Engineer: The target is oligoribonuclease from Buchnera aphidicola subsp. Schizaphis graminum.

Target sequence: MTINNENLIWIDLEMTGLNSEIHRIIEIATVITDTKLNIISEGPVIAIHQKEEHIVIMDEWNTKIHKKNGLIKRVQKSIYNESKAESKTIFFLKKWVPIQSSPICGNSVYQDRKFLARYMPNLENYFHYRCIDVSTIKELVNRWCPSFKKIKKQNHTALEDIHESIIELNFYKKIFFDTIKYSK

Starting minibinder: GRARVRRLIREVLRAKDLDEMIEAMRRLIEEVEGSEYYESLYDMLMVAAAFSEKVAKARRAAQ

Here is the predicted structure of the unmutated complex.
């Protein structure tokens, strides 16, 4: 396997909430795919230690979810702070994708990018400024193909959420893009 | 286990067309049945199957 400037970096963050000014990153996962969405490699899945004061401000819904999936305990026991998690992630990415080659890929990734810009700026700078956001396609499908059953998303760990995002985009690719034939 | 789930995910992504994807998705859904993934993958399977049937019917009608 070699570095390729066309490979795609998929990322998901779990956070204590949606406001990057007061909430913190508690899990990060990354996956590399080729342009056809085949998984090339899965990066480290890192729970990120946070001070108790950042954990206690989570709303009841987030607290329930992150306790149920075991993430809160992993965060409390983690030896990774934001800087160490960032460095470990970048070390993985360098094996597969040059700096600023891949758009940021995932679901609702503008939110992830806001948190990266504040807490992991070197990782934020590793992505090209553009994005591949599966939620954009989902919103269009809901509006343009309203007879389709809506695909509901549930909260999971960061890696499981990445897998679902890749599968969902691959699904849209097969339905809406692969059906177009180019005669050349 | 986790290795089997990883393999099944790769089979879904590697599918050449929607029909192969549907069959691969059925196997993945069976493996993860009862997990938090079930509703999302099941919804995708239902949409995929309905779409595939509509396309097949439309192609037969156009010939």
């Amino acid at each position: 396997m070699t570095i390729n400037n066309e490979n795609l970096i998929w990322i998901d963050l779990e956070m204590t909430g949606l406001n990057s000014e007061i909430h913190r990153i508690i899990e990060i996962a990354t996956v590399i795919t080729d342009t056809k969405l085949n998984i090339i490699s899965e990066g480290p899945v890192i729970a990120i230690h946070q001070k108790e004061e950042h954990i206690v401000i989570m709303d009841e819904w987030n607290t329930k979810i992150h306790k149920k999936n075991g993430l809160i305990k992993r965060v409390q026991k983690s030896i990774y702070n934001e800087s160490k998690a960032e460095s470990k992630t970048i070390f993985f990415l360098k094996k597969w994708v040059p700096i600023q080659s891949s758009p940021i890929c995932g679901n609702s990734v503008y939110q992830d990018r806001k948190f990266l810009a504040r807490y992991m700026p070197n990782l934020e700078n590793y992505f090209h400024y553009r994005c591949i956001d599966v939620s954009t396609i989902k919103e269009l499908v809901n509006r343009w193909c309203p007879s389709f059953k809506k695909i509901k998303k549930q909260n999971h760990t960061a890696l499981e959420d990445i897998h679902e995002s890749i599968i969902e985009l691959n699904f849209y690719k097969k339905i809406f893009f692969d059906t177009i034939k180019y005669s050349k | 286990g986790r290795a089997r789930v990883r393999r099944l995910i790769r089979e879904v992504l590697r599918a050449k067309d929607l029909d192969e994807m549907i069959e691969a998705m059925r196997r993945l859904i069976e493996e993860v049945e009862g997990s938090e993934y079930y509703e999302s993958l099941y919804d995708m399977l239902m949409v995929a199957a309905a779409f595939s049937e509509k396309v097949a019917k439309a192609r037969r009608a156009a010939q």

Analyst: Every structure and outcome here is computed, and none is measured experimentally.

Engineer: What happens when the binder gets K to P at position 16 and R to K at position 26?

Analyst: Predicted affinity holds steady, so the starting design remains the running best. Loop position 16 only grazes target K174 with either residue, and position 26 in helix 2 has no lasting target contact.

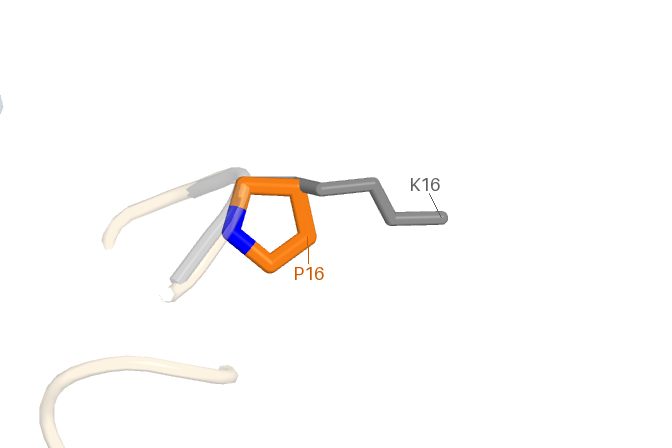
K to P at position 16, with no target residue near enough to draw; close-ups show old side chains in gray, new ones in orange and target residues in blue. Throughout, dashed lines are the polar contacts of just the one model drawn; the text counts only contacts that most of the models share.

Engineer: And E to Q at position 39?

Analyst: The mutant performs about the same in silico and is set aside. This helix 3 residue trades a hydrogen bond with target Q154 for one from its backbone to target E164, while binder R10 loses hold of target I39.

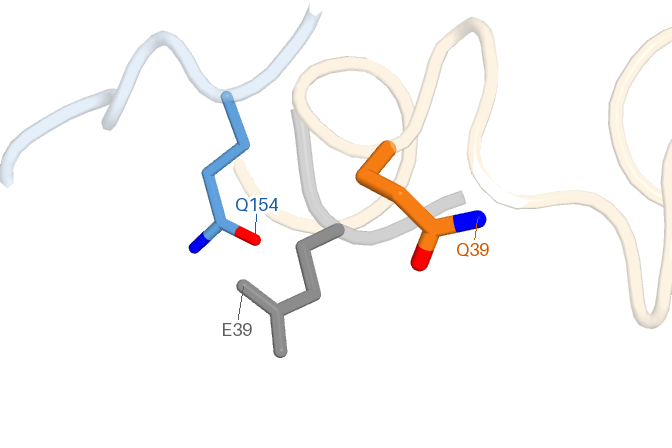
E to Q at position 39, with target Q154.

Engineer: What about D to S at position 17 with M to E at position 46?

Analyst: Predicted affinity rises, making this the running best. In helix 3, M46 hardly reaches target K149, whereas E46 rests against it, plausibly helped by their opposite charges. Loop position 17 stays at the fringe of target K174. Neither replacement can take the credit alone.

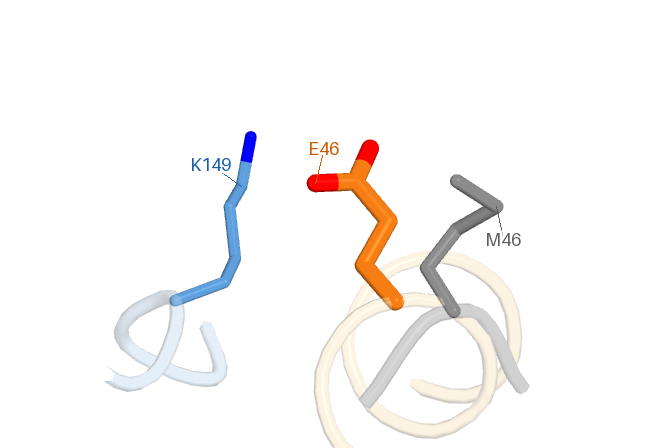
M to E at position 46, with target K149.

Engineer: How do Y to R at position 37 and A to H at position 48 fare?

Analyst: Predicted affinity falls sharply, and the running best stands. Beforehand, loop residue Y37 lies against target H156 and E160, and A48 in helix 3 meets target F171. The mutant cannot be placed reliably on the target, so there are no new contacts to interpret.

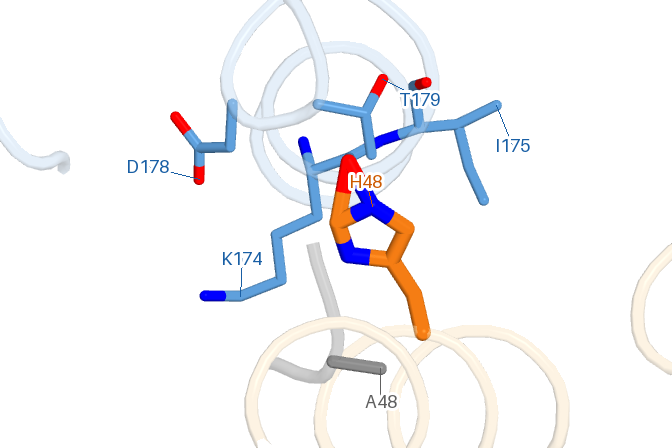
A to H at position 48, with the old binder laid onto the new pose beside target K174, I175, D178 and T179.

Engineer: What comes of M to Y at position 21 and F to M at position 51?

Analyst: This mutant probably underperforms in silico and is not kept. In helix 2, Y21 retains methionine's contacts with target F171 and K174 but loses N170. In helix 3, M51 still meets target I175 but gives up F148. Losing that contact between aromatic rings may matter, though the two effects cannot be separated.

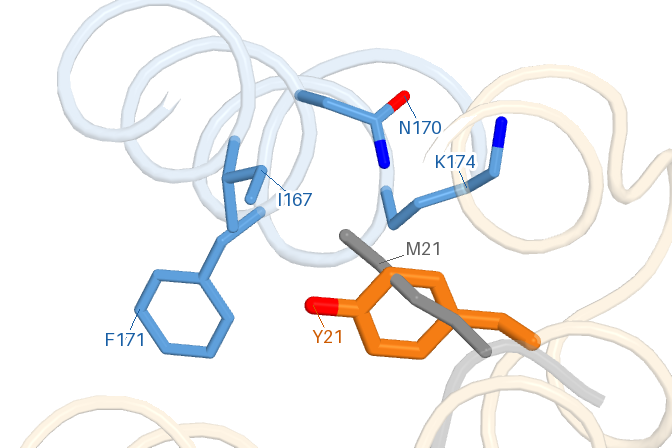
M to Y at position 21, with target I167, N170, F171 and K174.

Engineer: And R to W at position 6?

Analyst: Predicted affinity falls, so R6 stays. This helix 1 arginine forms a salt bridge with target E42. Tryptophan lies against target E42, L159 and H163 but has no charge, which suggests that the extra surface contact cannot repay the lost ion pair.

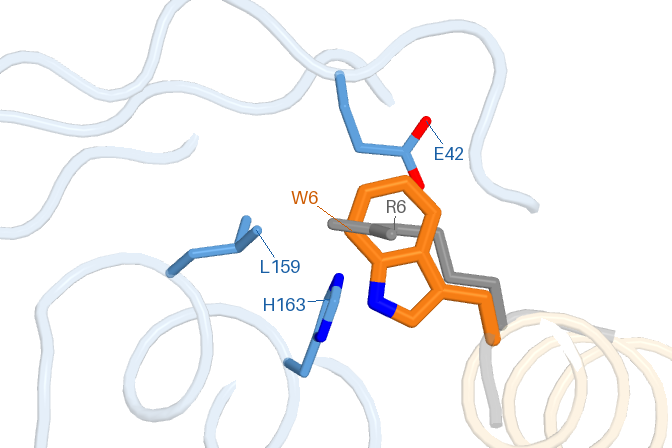
R to W at position 6, with target E42, L159 and H163.

Engineer: What about K to P at position 16 with D to E at position 19?

Analyst: The mutant outperforms the running best in silico and takes its place. Position 16 still only skims target K174, and position 19 in helix 2 makes no stable contact either way. Binder R10 regains a hydrogen bond to the backbone of target I39. Proline may stiffen the loop, but its earlier pairing brings no gain, so the cause is unclear.

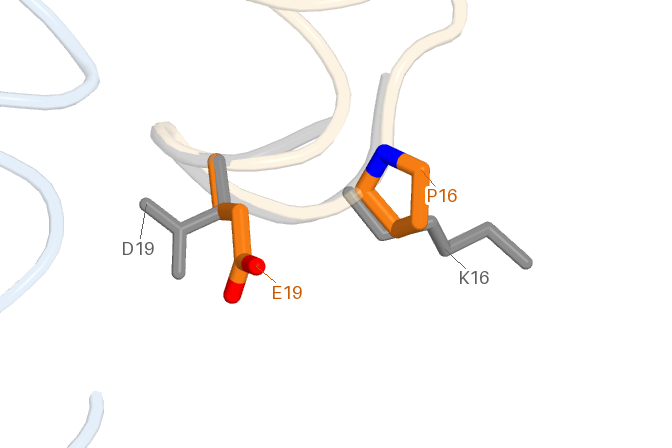
K to P at position 16 and D to E at position 19, with no target residue near enough to draw.

Engineer: On this background, what do Y to R at position 37 and A to H at position 48 do?

Analyst: Predicted affinity rises slightly, and both are carried forward. R37 gives up tyrosine's contact with target H156 but adds a salt bridge to E160, a natural partner for its positive charge. H48 meets target F171, as alanine does. The same pair fares far worse before P16 and E19 are present, so its effect appears to depend on the surrounding sequence.

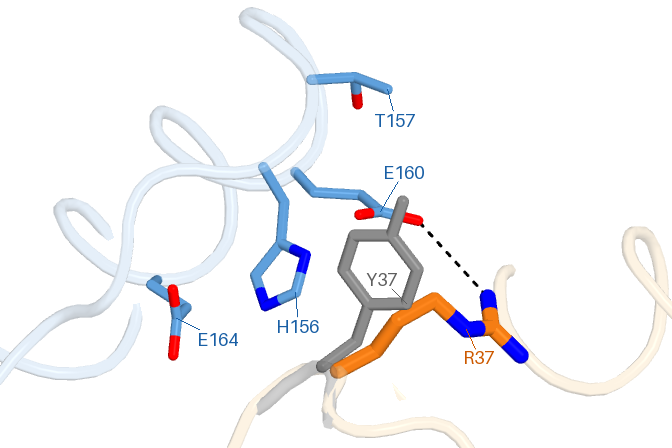
Y to R at position 37, with target H156, T157, E160 and E164.

Engineer: How does E to A at position 30 do?

Analyst: It outperforms in silico and becomes the running best. Neither residue at this helix 2 position holds a target contact, but the binder shifts. Its L41 backbone now hydrogen bonds to target E164, M44 also meets E164, and H48 reaches target F148, while some helix 1 contacts go. Alanine favors helices, so the benefit may come indirectly through the binder's shape.

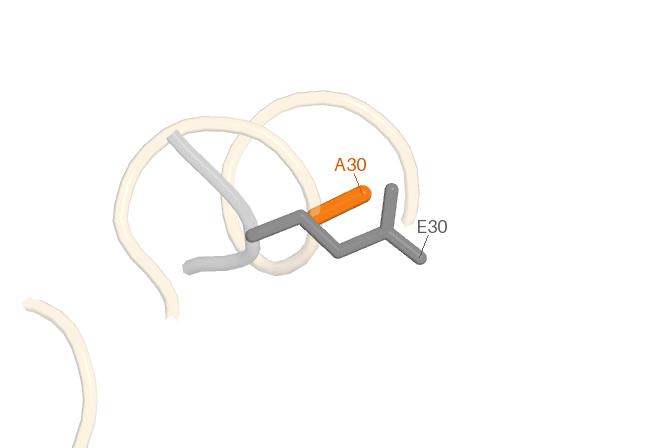
E to A at position 30, with no target residue near enough to draw.

Engineer: And E to M at position 46?

Analyst: Predicted affinity is essentially unchanged, and E46 stays. In the current pose neither side chain steadily engages the target, so the earlier contact with target K149 no longer seems relevant.

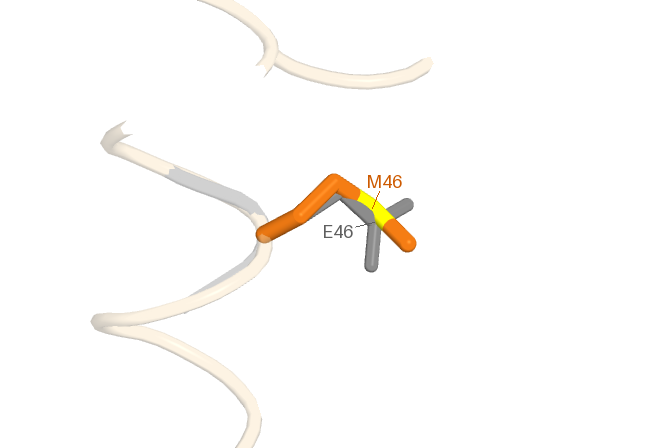
E to M at position 46, with no target residue near enough to draw.

Engineer: What about H to M at position 48?

Analyst: The two designs are about level in silico, so H48 remains. Histidine sits against target F148, E168 and F171, while methionine meets I151 and F171. This largely hydrophobic patch seems to accept either.

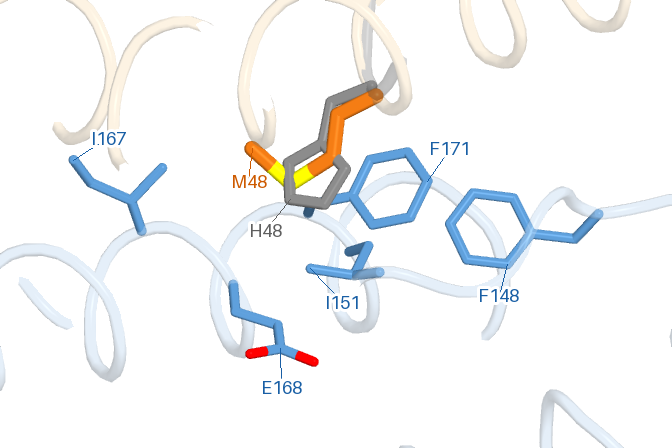
H to M at position 48, with target F148, I151, I167, E168 and F171.

Engineer: What does R to K at position 10 do?

Analyst: Predicted affinity barely moves, and the running best keeps R10. From helix 1, arginine touches target I39 and forms a salt bridge with E42, while lysine sustains neither. Those contacts look dispensable, perhaps because binder R6 also pairs with target E42.

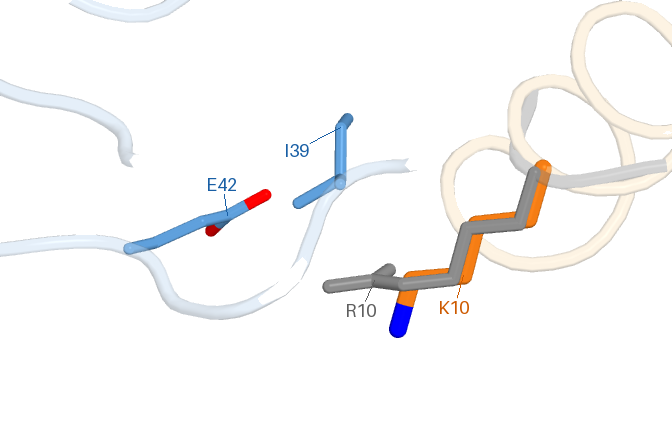
R to K at position 10, with target I39 and E42.

Engineer: How about S to D at position 17 with H to Y at position 48?

Analyst: The mutant roughly ties in silico and is not adopted. Position 17 remains marginal to target K174. Y48 keeps histidine's partners and adds target I151 and I167, yet the broader contact brings no net gain in this pairing.

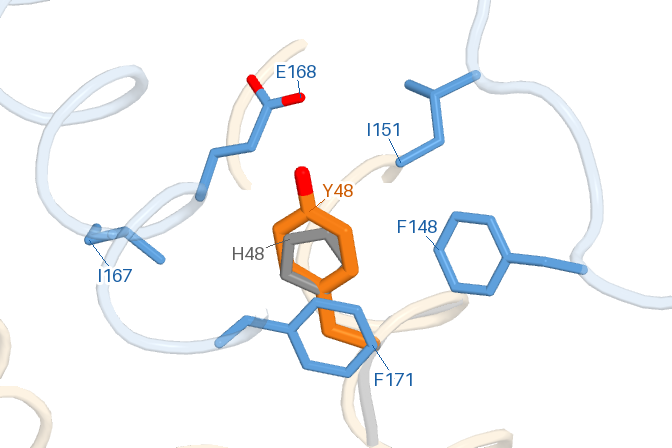
H to Y at position 48, with target F148, I151, I167, E168 and F171.

Engineer: And I to L at position 9?

Analyst: Predicted affinity falls steeply, so I9 stays. In helix 1, isoleucine fits against target H163 and I167, while leucine keeps only I167. Binder R6 also loses its salt bridge to target E42, and binder L13 leaves target I39 and I166. The two side chains are isomers, so the location of the branch may govern how this helix seats.

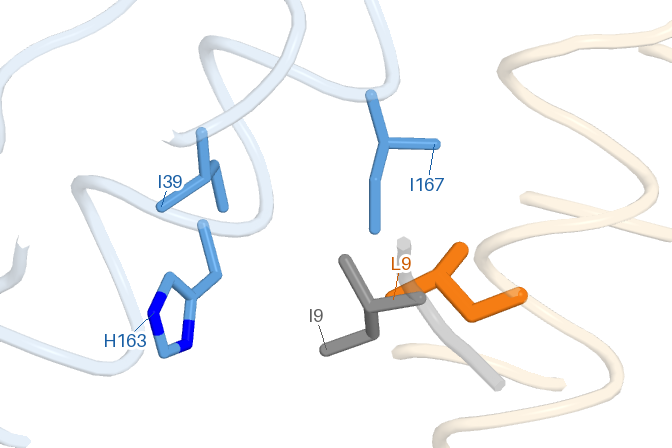
I to L at position 9, with target I39, H163 and I167.

Engineer: What happens with Y to H at position 38 and L to V at position 45?

Analyst: The mutant underperforms by a wide margin in silico and is dropped. Loop residue Y38 only brushes target E160, as L45 in helix 3 does target I167, and the mutant has no dependable placement. Such faint contacts don't explain the loss, though the smaller side chains might disturb the binder's own fold.

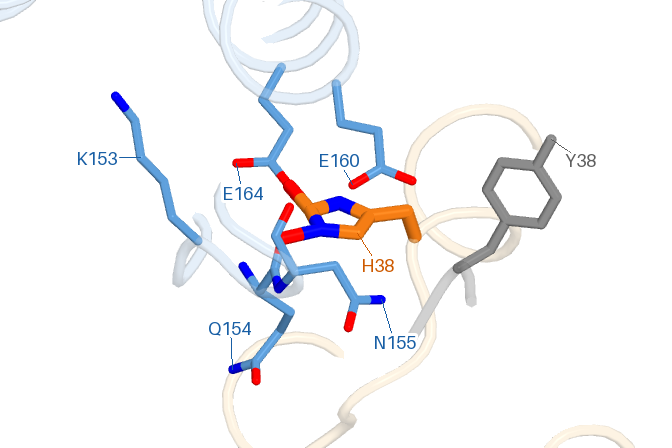
Y to H at position 38, with target K153, Q154, N155, E160 and E164.

Engineer: Which design is best overall?

Analyst: The one carrying P16, S17, E19, A30, R37, E46 and H48. It far outperforms the start in silico, and its interface is predicted with confidence.

Its sequence: GRARVRRLIREVLRAPSLEEMIEAMRRLIAEVEGSERYESLYDMLEVHAAFSEKVAKARRAAQ

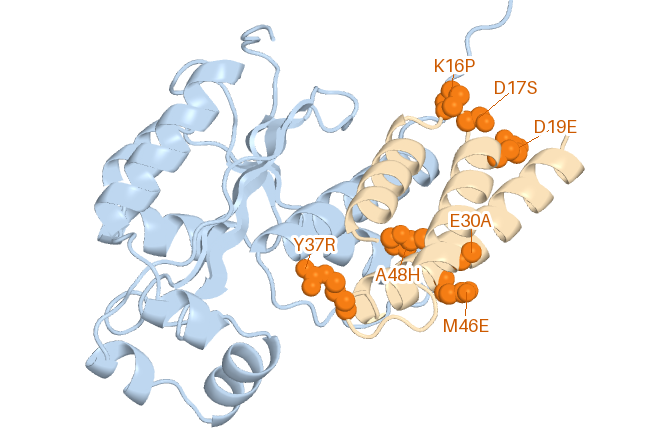
The whole final complex, with the target pale blue, the binder pale orange and side chains that differ from the start as orange spheres.

Engineer: What does this target want from a binder?

Analyst: The predictions favor a largely hydrophobic interface supported by salt bridges. Binder I9 and L13 supply aliphatic side chains for target I39, H163, I166 and I167, with isoleucine strongly preferred over leucine at position 9. Binder M44, V47 and F51 offer nonpolar surface to target I167, I151, F148, F171 and I175, while position 48 accommodates histidine, methionine or tyrosine.

Among polar contacts, the favored design sets R6 against target E42 and R37 against target E160. Binder S40 and the L41 backbone hydrogen bond to target E164, and the A15 backbone to target K174.

The predictions argue against tryptophan at position 6, leucine at 9, histidine at 38 together with valine at 45, and probably tyrosine at 21 together with methionine at 51. They also favor attention to positions away from the target, such as alanine at 30, and to the background in which each replacement is made.